Point mutations in a minibinder against a MOSC domain protein

The target is a MOSC domain-containing protein from Alcanivoracaceae, possibly a single domain of a longer chain.

Target sequence: MSPDKLEPFDMATLRAIFTAPVRGAAIQASDAVQVHAGCGIVGDRNYRRNNTPADQITLIEQAAVDFFNQAHGSSLPASLLRRNLLIDDAALNDLVGQTFRVGRIRLRGIELCEPCAVVGRILQAEGIPAPAALRTLAGRGGLRAEILDTGVIRVGDTLTLET

The site comprises helical residues A117, V118, G120, R121, Q124, A130, P131, L134 and R135, and loop residues P21, V22, R23, G24, R48, R49, P115, C116 and P129. It thus mixes nonpolar surface with positively charged arginines.

The binder has 68 residues and two helices, and starts as: MFKYSDEEFLELLAYYIAQQIELNKDLNYLVDELKNGGHPEEEREKLREEIRATIEEKQKLIDWIKSV

Initially, binder Y4, E8, L12 and Y15 cover target residues from P115 to L134, while E11 pairs with target R135. Binder L23, D26, Y29, A53 and E57 meet target R23 or R48. All structures and effects on binding here are computed, not measured. Each variant is made from, and compared with, the best design so far, called the working design.

Once E50→Q is introduced in helix 2, the binder is predicted to bind much more tightly. The glutamate only grazes target V22, R23 and R45, whereas the glutamine packs against V22, plausibly because a neutral amide sits more easily beside a nonpolar group. Elsewhere, binder Y4 gains a hydrogen bond to target Q124, and Q19 and A53 settle against target V118 and V22, respectively. Binder Y15 loses its hydrogen bond to the target C116 backbone, and E57 leaves target R23. This variant becomes the working design.

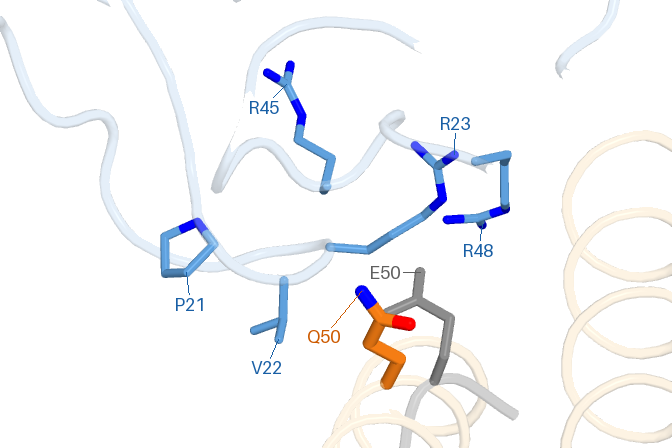
E50→Q near target V22, R23 and R45, with the old side chain gray, the new one orange and target residues blue. In every panel, a dashed line is a polar contact in that particular model; the text counts only contacts that most of the models share.

Given E11→D in helix 1, the variant is expected to bind about as well as the working design. The shorter aspartate loses the salt bridge to target R135 and makes no lasting contact, suggesting that this bridge contributes little. E11 is retained.

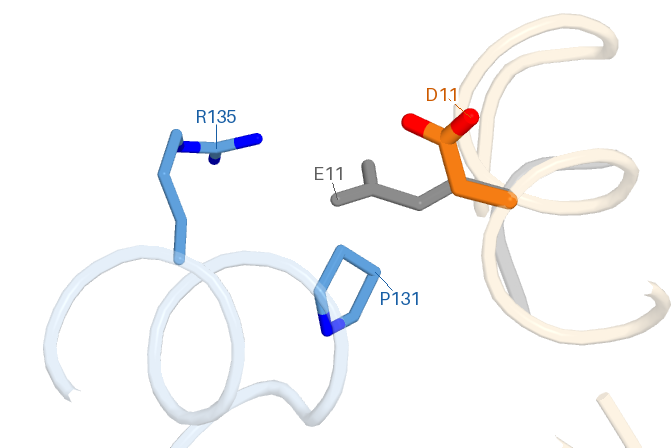
E11→D with target P131 and R135.

W64→E, in helix 2, is predicted to weaken binding sharply. The tryptophan lies against target R121 and hydrogen-bonds to target Q124; with glutamate, no reliable pose emerges. A charge complementary to arginine apparently cannot replace the broad ring, and W64 stays.

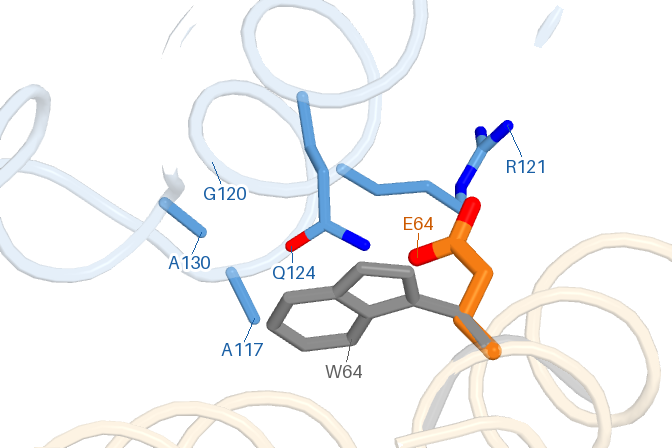
W64→E near target R121 and Q124, with the variant laid onto the earlier pose.

For Y15→R in helix 1, predicted binding falls far below that of the working design. The tyrosine rests on target P115, A117 and L134, and the arginine variant cannot be placed with confidence. This nonpolar patch probably accommodates a charge poorly, so Y15 is kept.

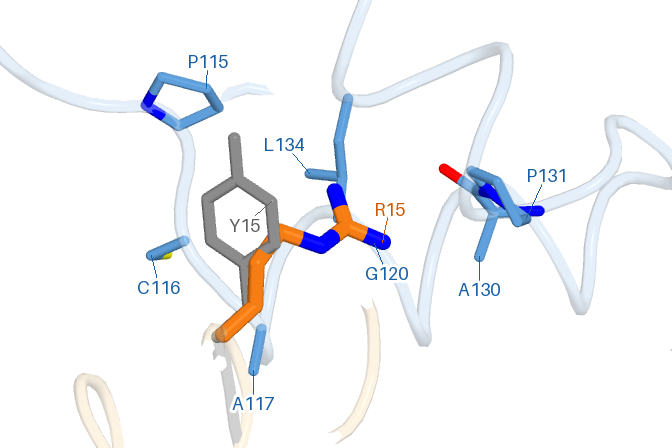
Y15→R near target P115, A117 and L134, with the variant laid onto the earlier pose.

With E8→D in helix 1, the modelled binder becomes tighter. The aspartate preserves the packing on target P131 and adds a salt bridge to target R135, while binder Y15 gains contact with target C116. The shorter side chain seems to position its carboxylate better. The working design now carries E8→D/E50→Q.

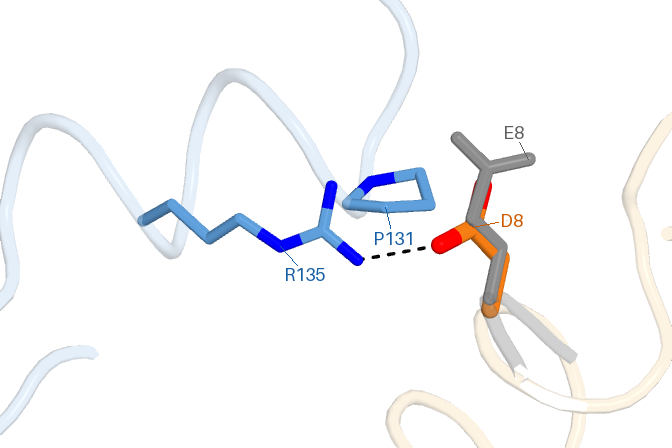
E8→D with target P131 and R135.

Given E57→H in helix 2, the variant is expected to fall far short of the working design. By this stage, the glutamate touches target V118 and forms a salt bridge with target R121. Histidine yields no dependable pose, perhaps because its mostly neutral ring cannot replace the charge pairing. E57 remains.

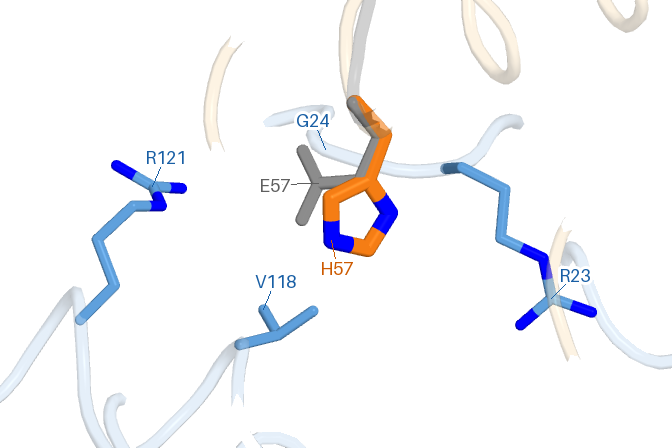
E57→H near target V118 and R121, with the variant laid onto the earlier pose.

E11→R is predicted to weaken binding and is not adopted. The salt bridge gives way to a positive charge near target R135, and binder Y15 and Q50 lose contact with target C116 and V22, respectively. Since aspartate gives up the bridge without evident cost, repulsion is the likelier cause.

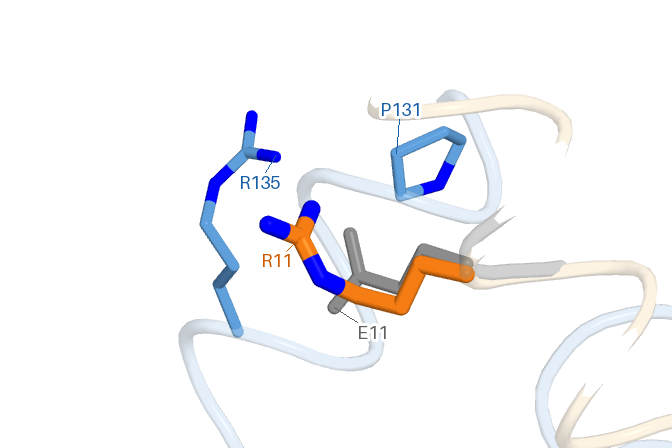
E11→R with target P131 and R135.

Q50→V underperforms the working design in predicted binding. Both glutamine and valine pack against target V22, so the contacts do not explain the difference. Removing the original charge may be only part of what suits glutamine here, and Q50 is kept.

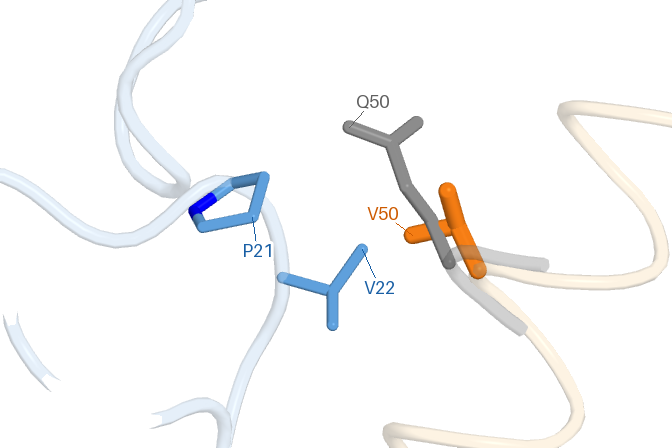
Q50→V with target P21 and V22.

Once D8→F is introduced, the computed binding becomes much weaker. The phenylalanine only brushes target R135, giving up the salt bridge and the packing on target P131. Hydrogen bonds from binder Y4 to the target A130 backbone and from binder W64 to target Q124 disappear, and binder E57 shifts from target V118 to R23 and G24. The bulky, uncharged ring appears to unsettle the wider interface. D8 stays.

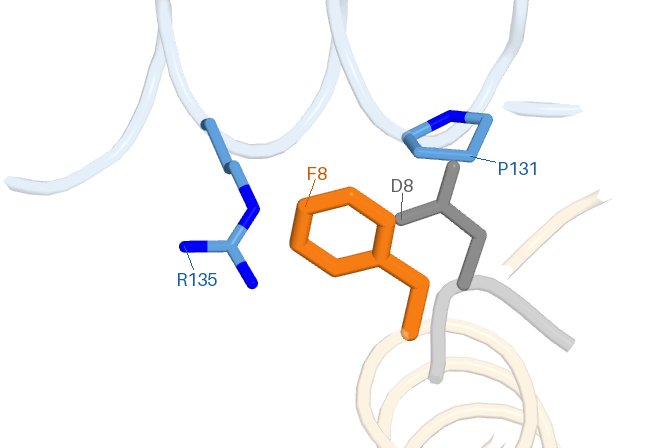
D8→F with target P131 and R135.

Given L12→V in helix 1, the variant is expected to bind less well than the working design. Leucine spans target A130 and P131, but valine reaches only P131. Although binder W64 gains contact with A130, the same Y4 and W64 hydrogen bonds are lost, as is the contact of binder Y15 with target C116. Valine probably underfills the space, and L12 is retained.

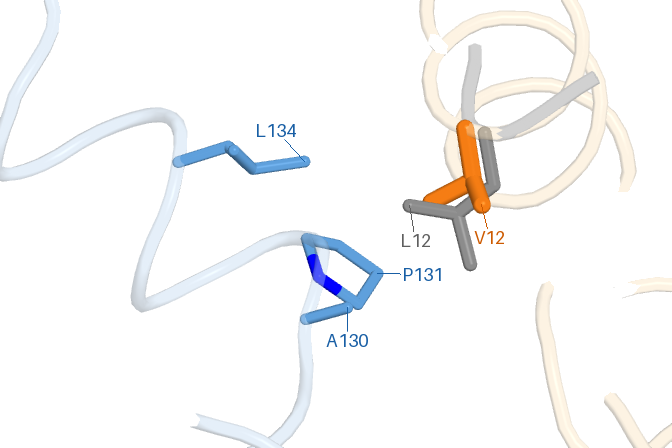
L12→V with target A130, P131 and L134.

E49→Y, in helix 2, is predicted to leave binding essentially unchanged. Either side chain packs against target V22, and the ring brings no apparent advantage. The working design keeps E49.

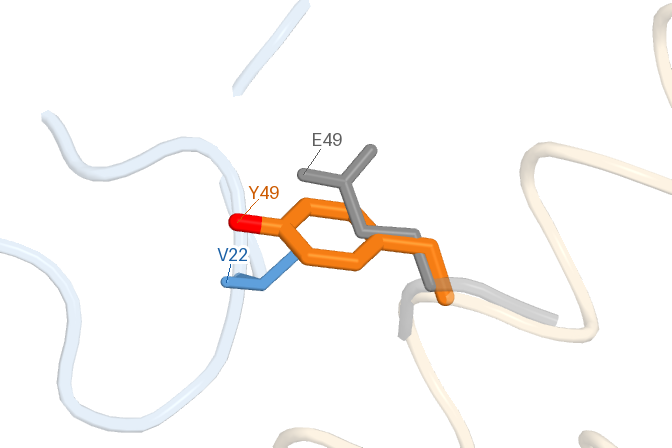
E49→Y beside target V22.

For D26→L in helix 1, predicted binding drops far below that of the working design. The aspartate forms salt bridges with target R23 and R48, whereas the leucine holds no steady contact and the binder adopts a different pose. The acid likely anchors this end of the interface, and it is retained.

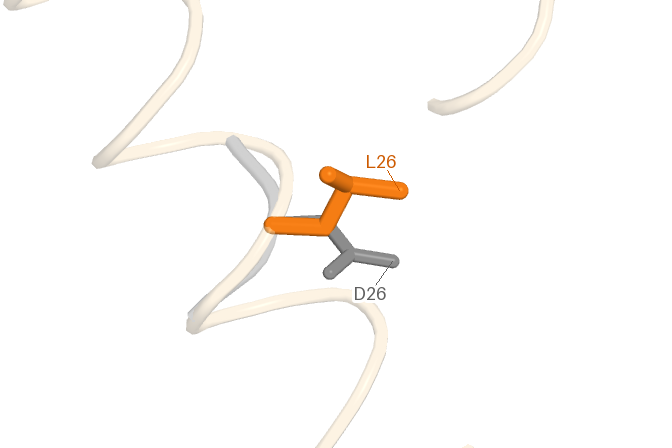
D26→L, with the old binder laid onto the new pose and no target residue close enough to draw.

With K3→Q in the N-terminal loop, the modelled binder is neither appreciably tighter nor weaker. Neither side chain engages the target consistently, which fits the lack of effect. K3 remains.

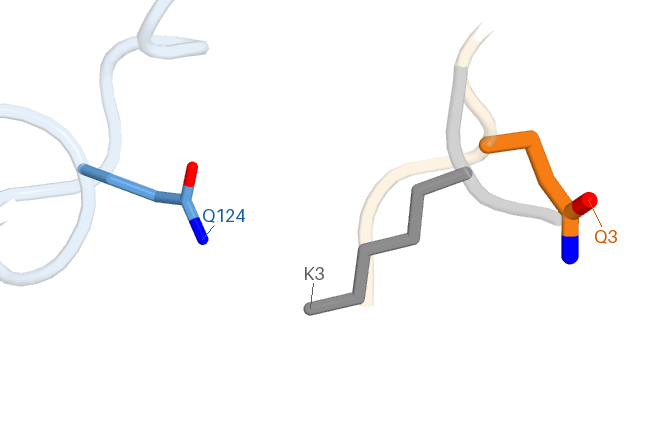
K3→Q with target Q124.

Given W64→H, the variant is expected to fall short of the working design. Like tryptophan, histidine packs on target R121 and Q124 and hydrogen-bonds to Q124. Binder L61 gains contact with target R121, while binder Y15 loses target C116. These similar contacts leave the decline largely unexplained, though the smaller ring may cover less surface. W64 is kept.

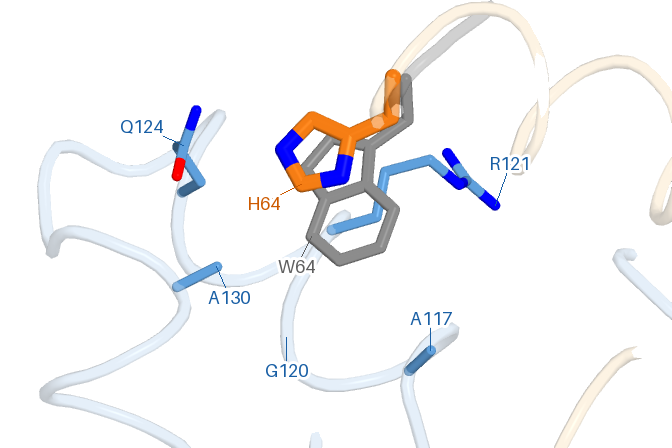
W64→H near target R121 and Q124.

L12→F is predicted to weaken binding severely and is set aside. The leucine's fit against target A130 and P131 is replaced by a complex with no trustworthy pose. Together with the valine result, this suggests a space that selects for size and shape as well as hydrophobicity.

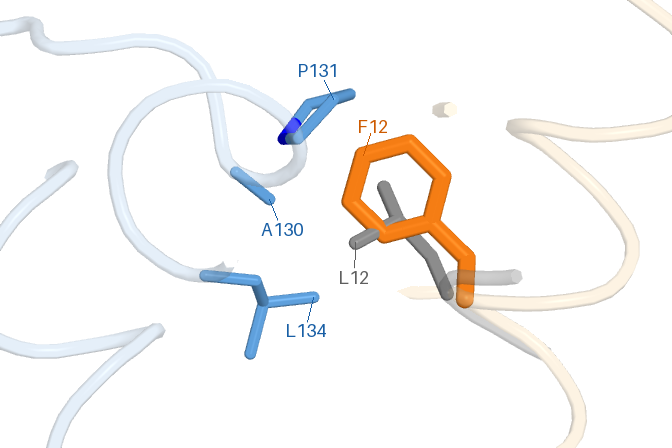
L12→F with target A130, P131 and L134.

W64→R ranks far below the working design in predicted binding and is not adopted. Arginine still touches target Q124 but loses the hydrogen bond and the packing on target R121. Binder Y4 exchanges its hydrogen bonds to target Q124 and A130 for contact with P129, and binder Y15 trades packing on target A117 for a hydrogen bond to the C116 backbone. As both charged replacements fare worse than histidine, an aromatic ring seems to matter here.

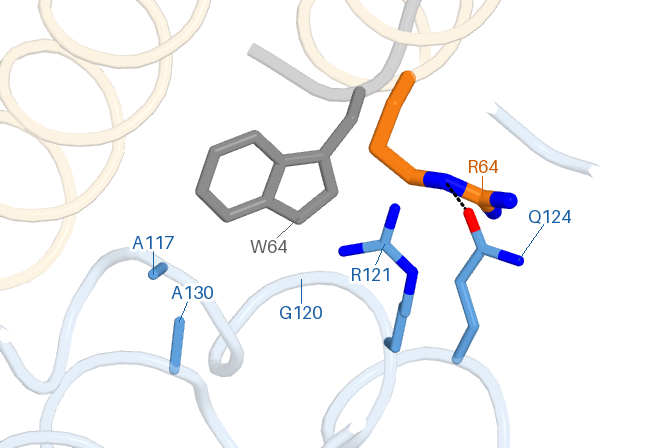
W64→R near target R121 and Q124.

The best design overall carries E8→D/E50→Q. It has a confidently modelled interface and is predicted to bind far better than the starting design.

Final sequence: MFKYSDEDFLELLAYYIAQQIELNKDLNYLVDELKNGGHPEEEREKLREQIRATIEEKQKLIDWIKSV

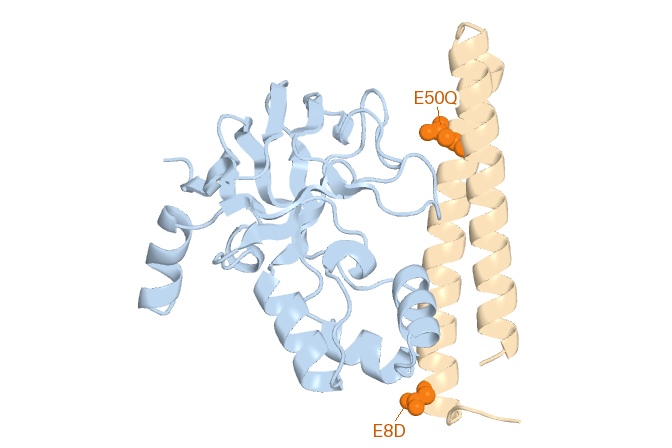
The final complex, with the target pale blue, the binder pale orange and the side chains changed by E8→D/E50→Q as orange spheres.

Against this target, the predictions favor closely fitted nonpolar and aromatic side chains, supported by acids facing its arginines. On the binder, that means leucine at 12 against target A130 and P131, tyrosine at 15 over target C116, A117 and L134, and tryptophan at 64 against target R121 and Q124. The favored acids are aspartate at 8 for target R135, aspartate at 26 for target R23 and R48, and glutamate at 57 for target R121. Beside target V22, glutamine at binder position 50 is preferred to glutamate or valine.

Binder positions 3 and 49 tolerate the mutations tried, and position 11 accepts either acid. The predictions argue against removing the acids at 8, 26 or 57, placing a positive charge at 11, resizing L12, or replacing the rings at 15 and 64 with charged side chains.